# Mutating an antibody Fv against a bacterial cupin

The target is a bacterial Cupin 2 conserved barrel domain protein.

Target sequence: MQLQTGNLFSFEGTRGVDERIDMLVTGRHVNVERIVSMGHASPEGFWYDDSRAEWVVLLSGAAALEFEEDSMLHDMSPGDYVLIEPHCRHRVAWTHAEEPTVWLAIYCER

Starting Fv, numbered sequentially along each chain: VH: QVQLQQSGPRLVRPSQTLSLTCAISGDSDTSRGYSVSWIRQSPSRGLEWLGRTTVYWKISNDYAVSVKSRITVNPDTSRNQFTLQLNSVTPEDTALYYCARADGEGRRPRPSVFAYWGQGTLVTVSS VL: QSALTQPASVSGSPGQSITISCTGTSSDVGRVLVVNWYQQHPDKAPKVLLYENFNRASGVSSRFSGSKSGNTASLTISGLQAEDQADYHCSSSVNQTQLVFGGGTKLTVL

The predicted pose of the binder on its target:
């Protein structure tokens, strides 16, 4: 029996073109990913549109999400989470430029 | 339906550049990221991923370590065309070359589930 | 440098179940194994069967199923039929920028 262990705040490299995304759990109905951002933001006109529900929490750093159906940005601080329903279009408006932002995302089939 | 059509020469001389183009048609959803990979197949090595262009937040290219010094992928997203160039070919580069597309899911920046494949181009490298 | 190991060949009789393994190396990559499976008939391009270890692609028979134990992903074909005779390939991302295929498995239906 092998334990799968780790630390969400332990990672290498943060300044790539894209966010760092690591799959932590794969299951028949759920995926769990750790995401690390450093100043990354969705380009103008880009919207995520996923068939799965997403529960995402910000664990460190700072960011804001934008939802197509909402005129205000949703600022996030450590501990804040959002449940994003299937096909709820959203984007990353900004992430902290000087410090890593660590997110945990859980994708579920409903 | 998304379709991938490959074109390019089937015979290339040693030391020259192998050049293949993958044209994508029938794309119905361009708001998500996707990637186009080049994959070759030979009896001795099986399927071998060579590189990809990812069209996501930014356009980026990744190349397999084994060919990184010789390969370039040239995206032309306005025409939905992706061109593979492999320099300084040898007979060991003789293979069936495929392009393949993977569509984005979630926040993953480099999609890797190849749902769409081109028809394949057998390229022979010989004198 | 990670590799995926598959048996070179497997065989079975019609109606039986067979399993094809895909084993990743115990690399210094601290992530879970996530494997996609492809079927390839002679003179045809590969066709995706399963993605992310367990999920059947659209139109794929429920006779095809996936499982994972530790660093080994497996494809199981139940109720083996003559048309299942083909090559089977697994693939996985080694890291965010690199992808590999296994060596392939030739399935013979006796």
């Amino acid at each position: 029996m092998q334990l799968q262990t780790g630390n969400l705040f332990s990672f290498e490299g943060t300044r790539g073109v894209d966010e760092r995304i690591d799959m932590l759990v794969t299951g028949r109905h759920v995926n769990v990913e750790r995401i690390v951002s450093m100043g990354h933001a969705s380009p103008e006109g880009f919207w995520y549109d996923d068939s799965r529900a997403e529960w995402v929490v910000l664990l460190s750093g700072a960011a804001a999400l934008e939802f197509e159906e909402d005129s205000m940005l949703h600022d996030m601080s450590p501990g804040d989470y959002v449940l994003i329903e299937p096909h709820c279009r959203h984007r990353v408006a900004w992430t902290h430029a000087e410090e890593p932002t660590v997110w945990l995302a859980i994708y579920c089939e409903r | 339906q998304v379709q991938l059509q490959q074109s390019g020469p089937r015979l290339v001389r040693p030391s020259q550049t192998l050049s293949l183009t993958c044209a994508i048609s029938g794309d119905s959803d361009t708001s998500r990221g996707y990637s186009v990979s080049w994959i070759r197949q030979s009896p001795s090595r099986g399927l071998e991923w060579l590189g990809r262009t990812t069209v996501y937040w930014k356009i980026s290219n990744d190349y397999a370590v084994s060919v990184k010094s010789r390969i370039t992928v040239n995206p032309d997203t306005s025409r939905n065309q992706f061109t593979l160039q492999l320099n300084s070919v040898t007979p060991e580069d003789t293979a069936l070359y495929y392009c393949a597309r993977a569509d984005g899911e979630g926040r993953r920046p480099r999609p890797s589930v190849f749902a769409y494949w081109g028809q394949g181009t057998l390229v022979t490298v010989s004198s | 440098q990670s590799a995926l190991t598959q048996p070179a060949s497997v065989s079975g009789s019609p109606g039986q179940s067979i399993t094809i393994s895909c084993t990743g190396t115990s690399s210094d990559v601290g992530r879970v194994l996530v494997v996609n499976w492809y079927q390839q008939h002679p003179d045809k391009a590969p066709k995706v069967l399963l993605y992310e270890n367990f999920n059947r692609a659209s139109g794929v028979s429920s006779r095809f199923s996936g499982s994972k134990s530790g660093n080994t992903a497996s494809l199981t074909i139940s109720g083996l039929q003559a048309e299942d005779q083909a090559d089977y390939h697994c693939s996985s991302s080694v890291n965010q920028t690199q992808l590999v295929f296994g060596g392939g498995t030739k399935l013979t239906v006796l």

All structures and mutation effects here are computed predictions, not measurements.

1. Would heavy p.Glu105Arg + p.Arg108Glu + p.Arg110Trp hurt how this binder sticks to the target? Yes, it's predicted to hurt. In CDR-H3, Arg108 and Arg110 give up salt bridges to target Glu33 and Asp18; Glu108 only grazes target Ile21, while Trp110 rests against it. The new Arg105 lies against the similarly positive target Arg52, and heavy Trp57 loses some packing. Losing the charge pairs plausibly contributes, and the starting design stays.

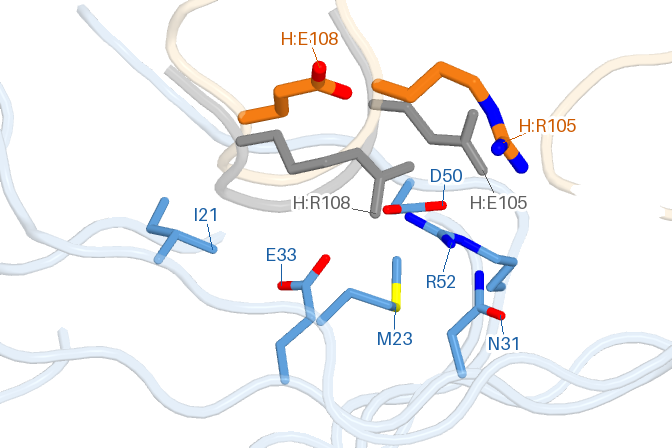
Heavy p.Glu105Arg + p.Arg108Glu near target Glu33 and Arg52, with old side chains gray, new ones orange and target residues blue. The close-ups each come from a single predicted structure, whose polar contacts are dashed; the discussion ignores those that don't recur across predictions.

2. Does heavy p.Gly106Arg + light p.Gln96Lys make this a weaker binder? Yes, it is predicted to be far weaker, and is dropped. Beforehand, the Gly106 backbone in CDR-H3 hydrogen-bonds to target Asp50, and Gln96 in CDR-L3 bonds to the backbone of target Glu19 and Ile21. The variant cannot be placed reliably, so a poor fit for the long, charged replacements is only an inference.

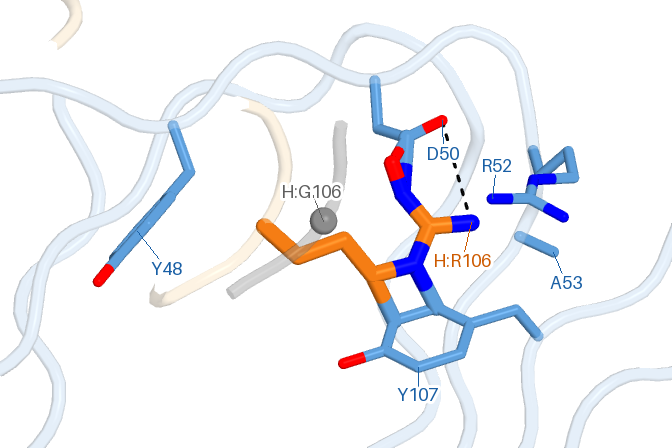
Heavy p.Gly106Arg near target Tyr48, Asp50 and Arg52.

3. How does binding shift, if at all, with heavy p.Ser31Asn + heavy p.Glu105Arg + light p.Phe54Tyr? Predicted binding shifts upward. In CDR-H1, Asn31 settles against target Phe46, which serine only brushed. Heavy Arg105 still neighbours target Arg52 but, unlike in round 1, forms a salt bridge with target Glu109. Tyr54 in CDR-L2 keeps the ring contact with target Thr26, Gly27 and Arg28. The gains may outweigh heavy Arg32's lost hydrogen bond to the target Asp49 backbone. All three mutations carry forward, with none individually credited.

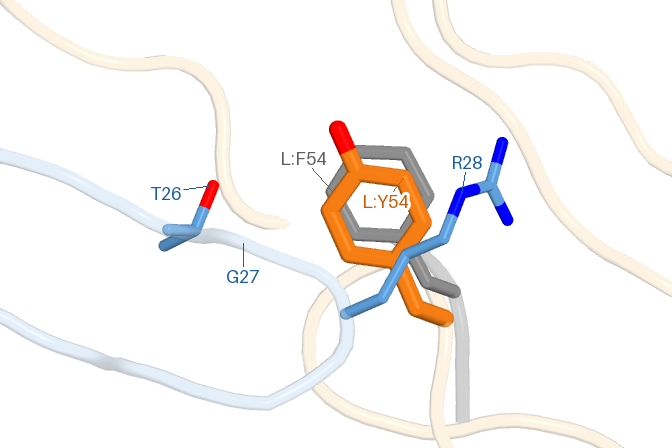
Light p.Phe54Tyr beside target Thr26, Gly27 and Arg28.

4. Would one anticipate light p.Val34Tyr + p.Gln96His to bind less well than the best design so far? Yes, much weaker binding is expected, so neither is kept. Val34 in CDR-L1 ordinarily touches target Met23, while light Gln96 bonds to the target backbone. Rings may be too bulky or rigid here, although no dependable complex emerges to show it.

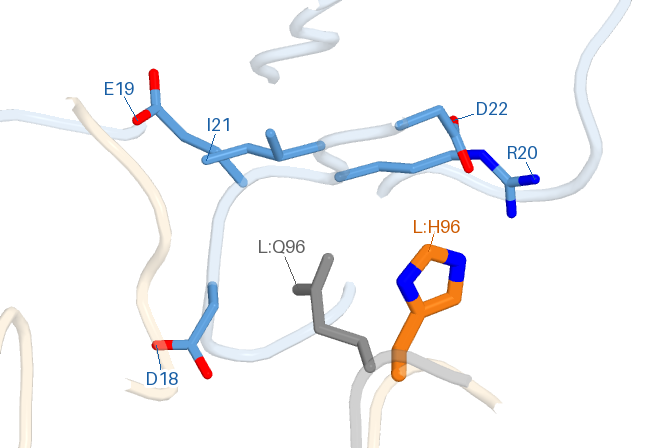
Light p.Gln96His beside target Glu19, Arg20 and Ile21.

5. Suppose you need a binder at least as good as the best design so far: does heavy p.Gly106Pro + light p.Tyr54Val clear that bar? No, it is predicted to fall far short, with its position on the target uncertain. Proline stiffens the loop and lacks a backbone NH, which could cost the bond to target Asp50. Valine removes the ring lying along target Thr26 to Arg28. Either could be responsible.

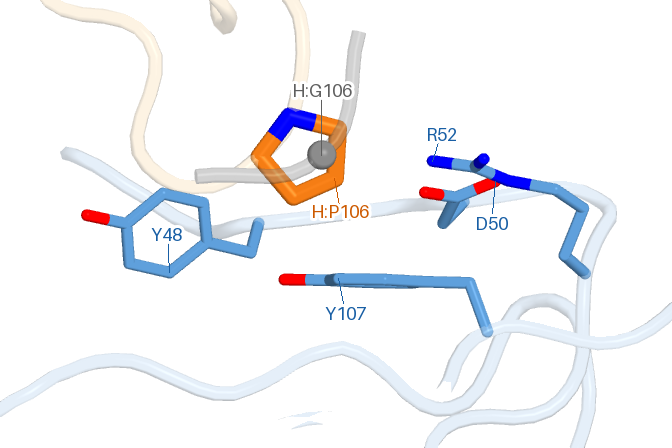
Heavy p.Gly106Pro near target Tyr48, Asp50 and Arg52.

6. True or false: compared with the best design so far, heavy p.Gly33Arg + p.Lys58Tyr changes binding very little. False; predicted binding improves. In CDR-H1, Arg33 reaches target Tyr48, where glycine had no lasting contact. In CDR-H2, Tyr58 keeps lysine's packing against target Val17 and adds hydrogen bonds to that residue's backbone and to target Asp18. A ring with a hydroxyl seems to suit this partly nonpolar, partly polar loop. Both mutations carry forward.

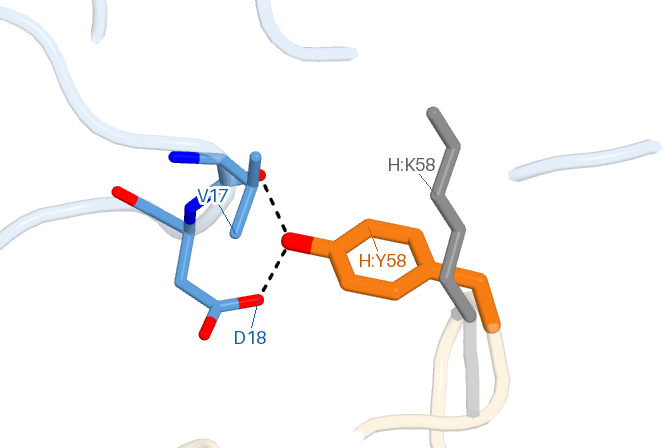
Heavy p.Lys58Tyr beside target Val17 and Asp18.

7. Would heavy p.Trp57Tyr + light p.Arg31Asn + light p.Val32Leu hurt the binder's grip? Yes, it's predicted to hurt badly, and is discarded. Trp57 in CDR-H2 spans target Glu19, His40 to Pro43, Phe46 and Tyr48; the smaller tyrosine covers only Ala41 to Pro43. In CDR-L1, position 31 stays peripheral and Leu32 retains contact with target Met23 and Leu24. Heavy Tyr58 and light Gln96 also lose their bonds to the target backbone, suggesting a wider disturbance.

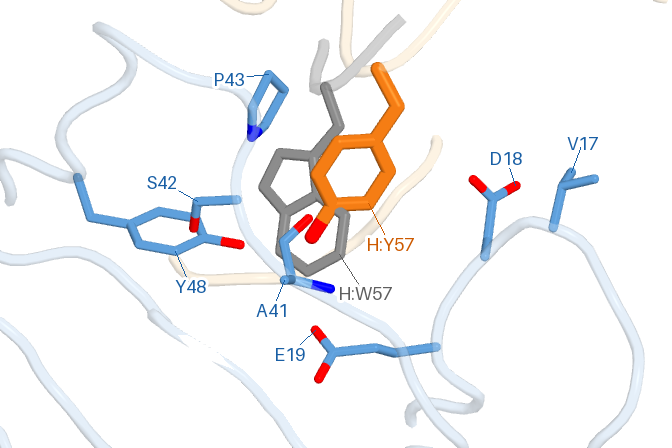
Heavy p.Trp57Tyr near target Ala41, Ser42, Pro43 and Tyr48.

8. Does heavy p.Arg32Lys + heavy p.Trp57Tyr + light p.Arg31Asn weaken the binder? Yes, modelled binding is weaker, so the set is dropped. Heavy position 32 has no stable contact either way, and light position 31 still just skims target Met23. The likelier cause is heavy Tyr57, which holds only target Pro43, while heavy Tyr58 again loses its bond to target Val17.

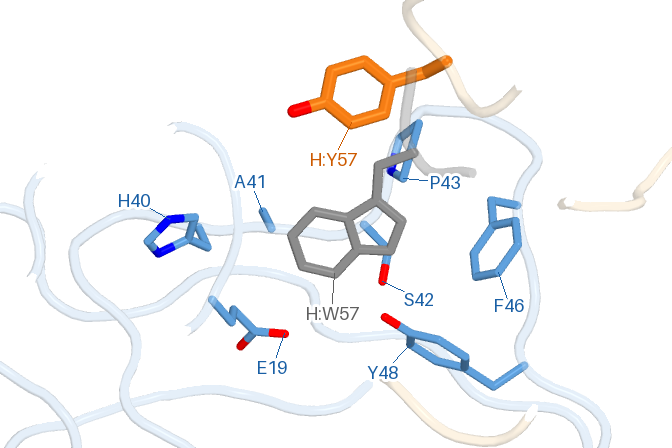
Heavy p.Trp57Tyr among target His40, Pro43, Phe46 and Tyr48.

9. Can you tell how binding shifts, if at all, with heavy p.Arg110Ser + light p.Arg31Asn? It is predicted to shift sharply downward, and neither is kept. The variant has no trustworthy placement. Light Arg31 hardly engaged the target, so suspicion falls on heavy Ser110, which is short and neutral and cannot replace the salt bridge to target Asp18.

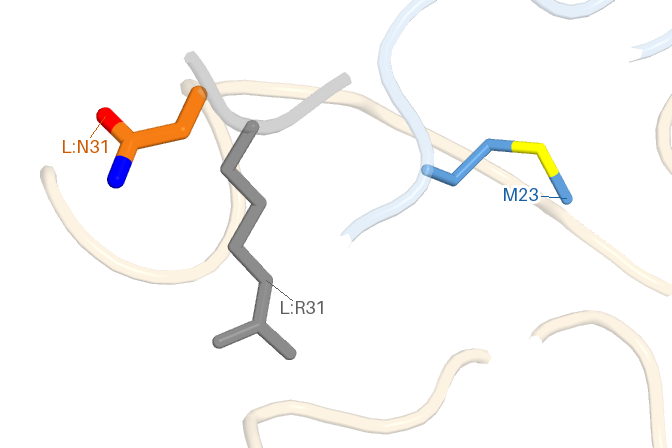
Light p.Arg31Asn near target Met23, with the variant laid onto the earlier design's pose.

10. Would one expect heavy p.Tyr58Lys + heavy p.Val113Asp + light p.Val32Ile to bind less well than the best design so far? Yes, weaker binding is expected, and the variant is set aside. Heavy Lys58 still touches target Val17 but lacks tyrosine's hydrogen bonds, a plausible cost. Position 113 in CDR-H3 makes no steady contact either way, and light Ile32 adds target Val25. Meanwhile, light Gln96 trades its bond to target Glu19 for one to Asp22, and heavy Arg105 leaves target Arg52.

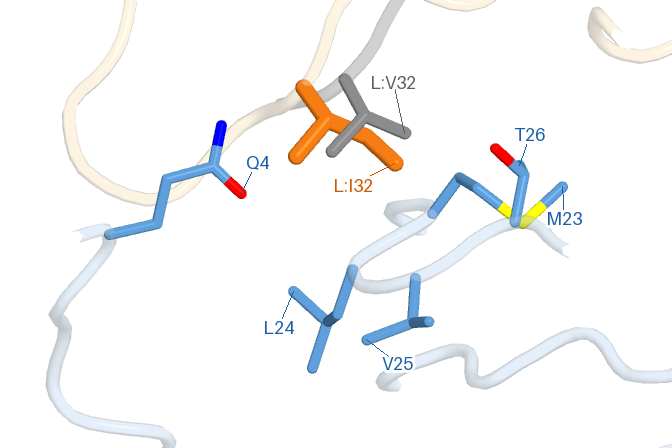
Light p.Val32Ile beside target Met23, Leu24 and Val25.

11. If the bar is matching the best design so far, does heavy p.Arg32Lys + heavy p.Arg107Val + light p.Tyr54Leu clear it? No, the prediction falls far short and gives no reliable arrangement. Arg107 in CDR-H3 normally pairs with target Glu19 and lies against target Ile21, Ile35, Tyr48 and Trp103. Valine has neither that charge nor that reach, which probably matters, though losing the light Tyr54 ring may too.

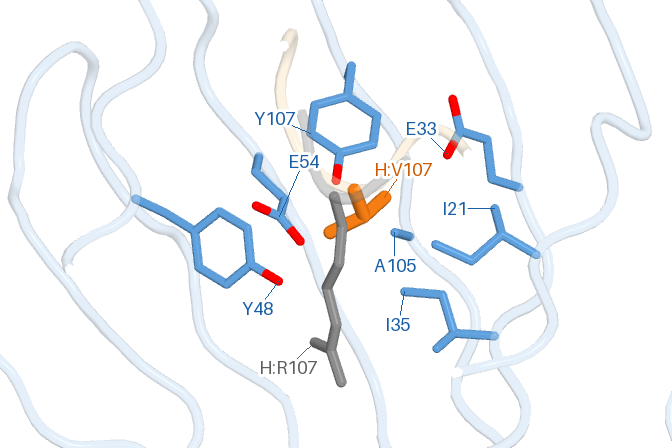
Heavy p.Arg107Val near target Ile21, Ile35 and Tyr48, with the variant laid onto the earlier design's pose.

12. True or false: heavy p.Arg33Gly + heavy p.Arg105Glu + light p.Tyr54Phe leaves binding much as it is. False; predicted binding deteriorates, so these reversions are not kept. Heavy Gly33 loses target Tyr48. Heavy Glu105 gains a hydrogen bond to target Ser51 but forfeits the bridge to target Glu109 and sits near the likewise negative target Asp50, probably a poor trade. Light Phe54 packs as tyrosine did, while heavy Tyr58 loses its bond to target Val17.

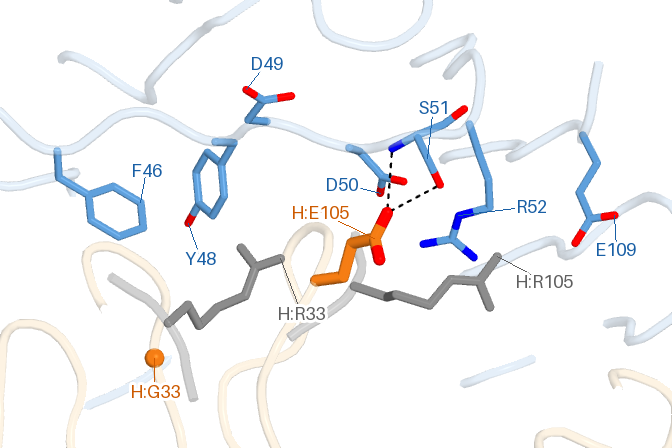
Heavy p.Arg105Glu + p.Arg33Gly near target Tyr48, Asp50, Ser51 and Glu109.

13. Would heavy p.Trp57Tyr + light p.Arg31Asn hurt how the binder sticks? Yes, it's predicted to hurt, and the pair is dropped. Light Asn31 gains a hydrogen bond to target Asp22, but heavy Tyr57 touches only target Pro43 and heavy Tyr58 loses its bond to target Val17. The new bond apparently cannot compensate.

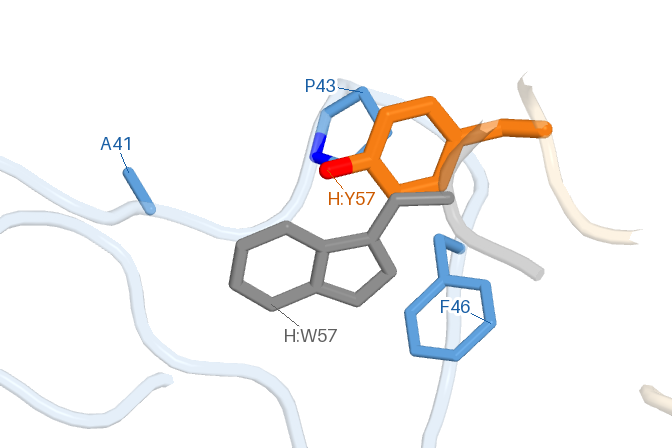
Heavy p.Trp57Tyr near target Ala41, Pro43 and Phe46, with the old binder laid onto the new pose.

14. Does heavy p.Trp57Tyr + p.Pro109Val make a weaker binder? Yes, it is computed to be weaker, and is not kept. Heavy Tyr57 covers just target Ala41 to Pro43, while Val109 in CDR-H3 keeps proline's contact with target Asp18 but loses Ile21. Every round with heavy Tyr57 fares worse, whatever accompanies it, suggesting that tryptophan's larger ring matters.

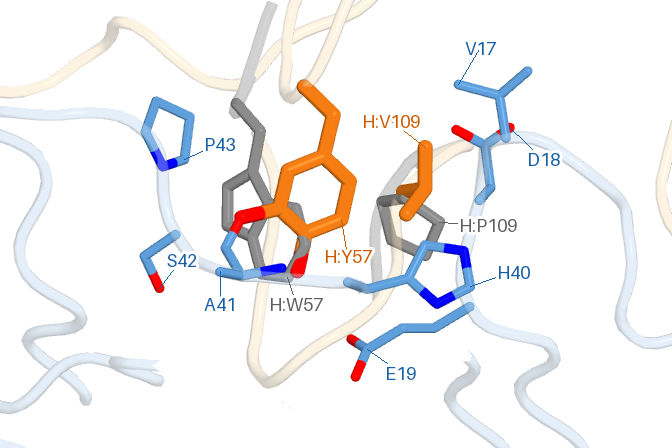
Heavy p.Trp57Tyr + p.Pro109Val near target Asp18, Ala41, Ser42 and Pro43.

15. Which way, if any, does binding shift with heavy p.Arg108Tyr + heavy p.Arg110Lys + light p.Asn55Asp? Predicted binding shifts steeply downward, so the variant is discarded. Heavy Tyr108 keeps target Ile21 but loses Glu33, while heavy Lys110 preserves the bridge to target Asp18. In CDR-L2, Asp55 replaces a marginal neutral contact with a negative charge near target Glu109. That repulsion may add to the lost packing, which includes heavy Trp57's contact with target Phe46.

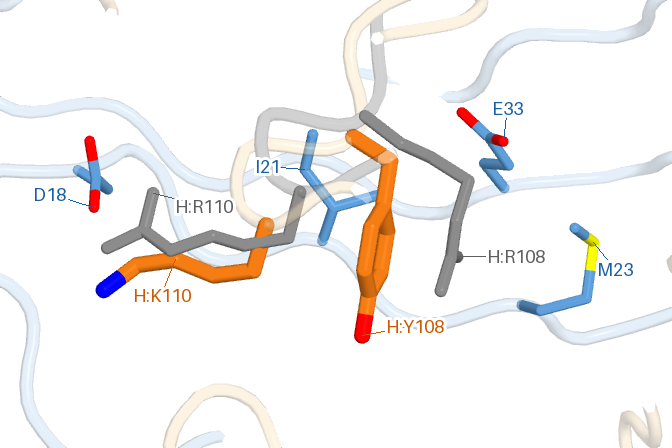
Heavy p.Arg108Tyr + p.Arg110Lys near target Asp18, Ile21 and Glu33.

The best design overall comes from round 6 and carries heavy p.Ser31Asn + p.Gly33Arg + p.Lys58Tyr + p.Glu105Arg with light p.Phe54Tyr. It is predicted to bind far better than the start, with moderate confidence in its interface.

Final sequence: VH: QVQLQQSGPRLVRPSQTLSLTCAISGDSDTNRRYSVSWIRQSPSRGLEWLGRTTVYWYISNDYAVSVKSRITVNPDTSRNQFTLQLNSVTPEDTALYYCARADGRGRRPRPSVFAYWGQGTLVTVSS VL: QSALTQPASVSGSPGQSITISCTGTSSDVGRVLVVNWYQQHPDKAPKVLLYENYNRASGVSSRFSGSKSGNTASLTISGLQAEDQADYHCSSSVNQTQLVFGGGTKLTVL

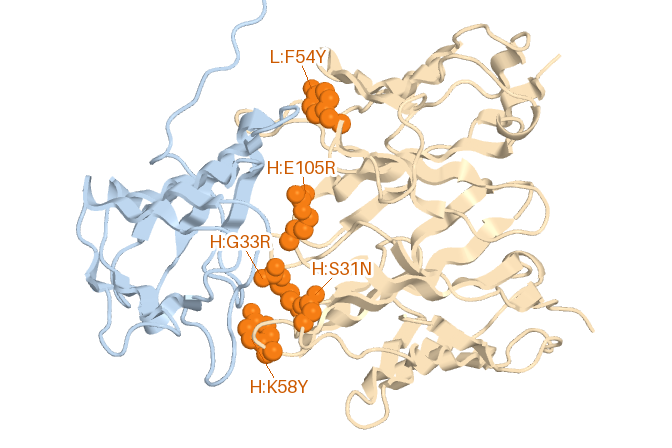
The final complex, with the target pale blue, the binder pale orange and side chains that differ from the start as orange spheres.

Against this target, the predictions favor an arginine-rich CDR-H3: heavy Arg105, Arg107 and Arg110 pair with target Glu109, Glu19 and Asp18 respectively, and heavy Arg108 lies against target Glu33. They also favor a broad tryptophan ring at heavy 57, a hydrogen-bonding tyrosine at heavy 58, a long side chain at heavy 33 and glycine at heavy 106. On the light chain, they favor compact valines at 32 and 34 against target Met23, an aromatic ring at 54, and glutamine at 96 to bond with the target backbone.

They disfavor shrinking heavy Trp57, replacing heavy Gly106 or light Gln96, removing the CDR-H3 arginines, and placing acidic side chains near target Asp50 or Glu109. Because every round combines mutations, each single-position preference remains an inference.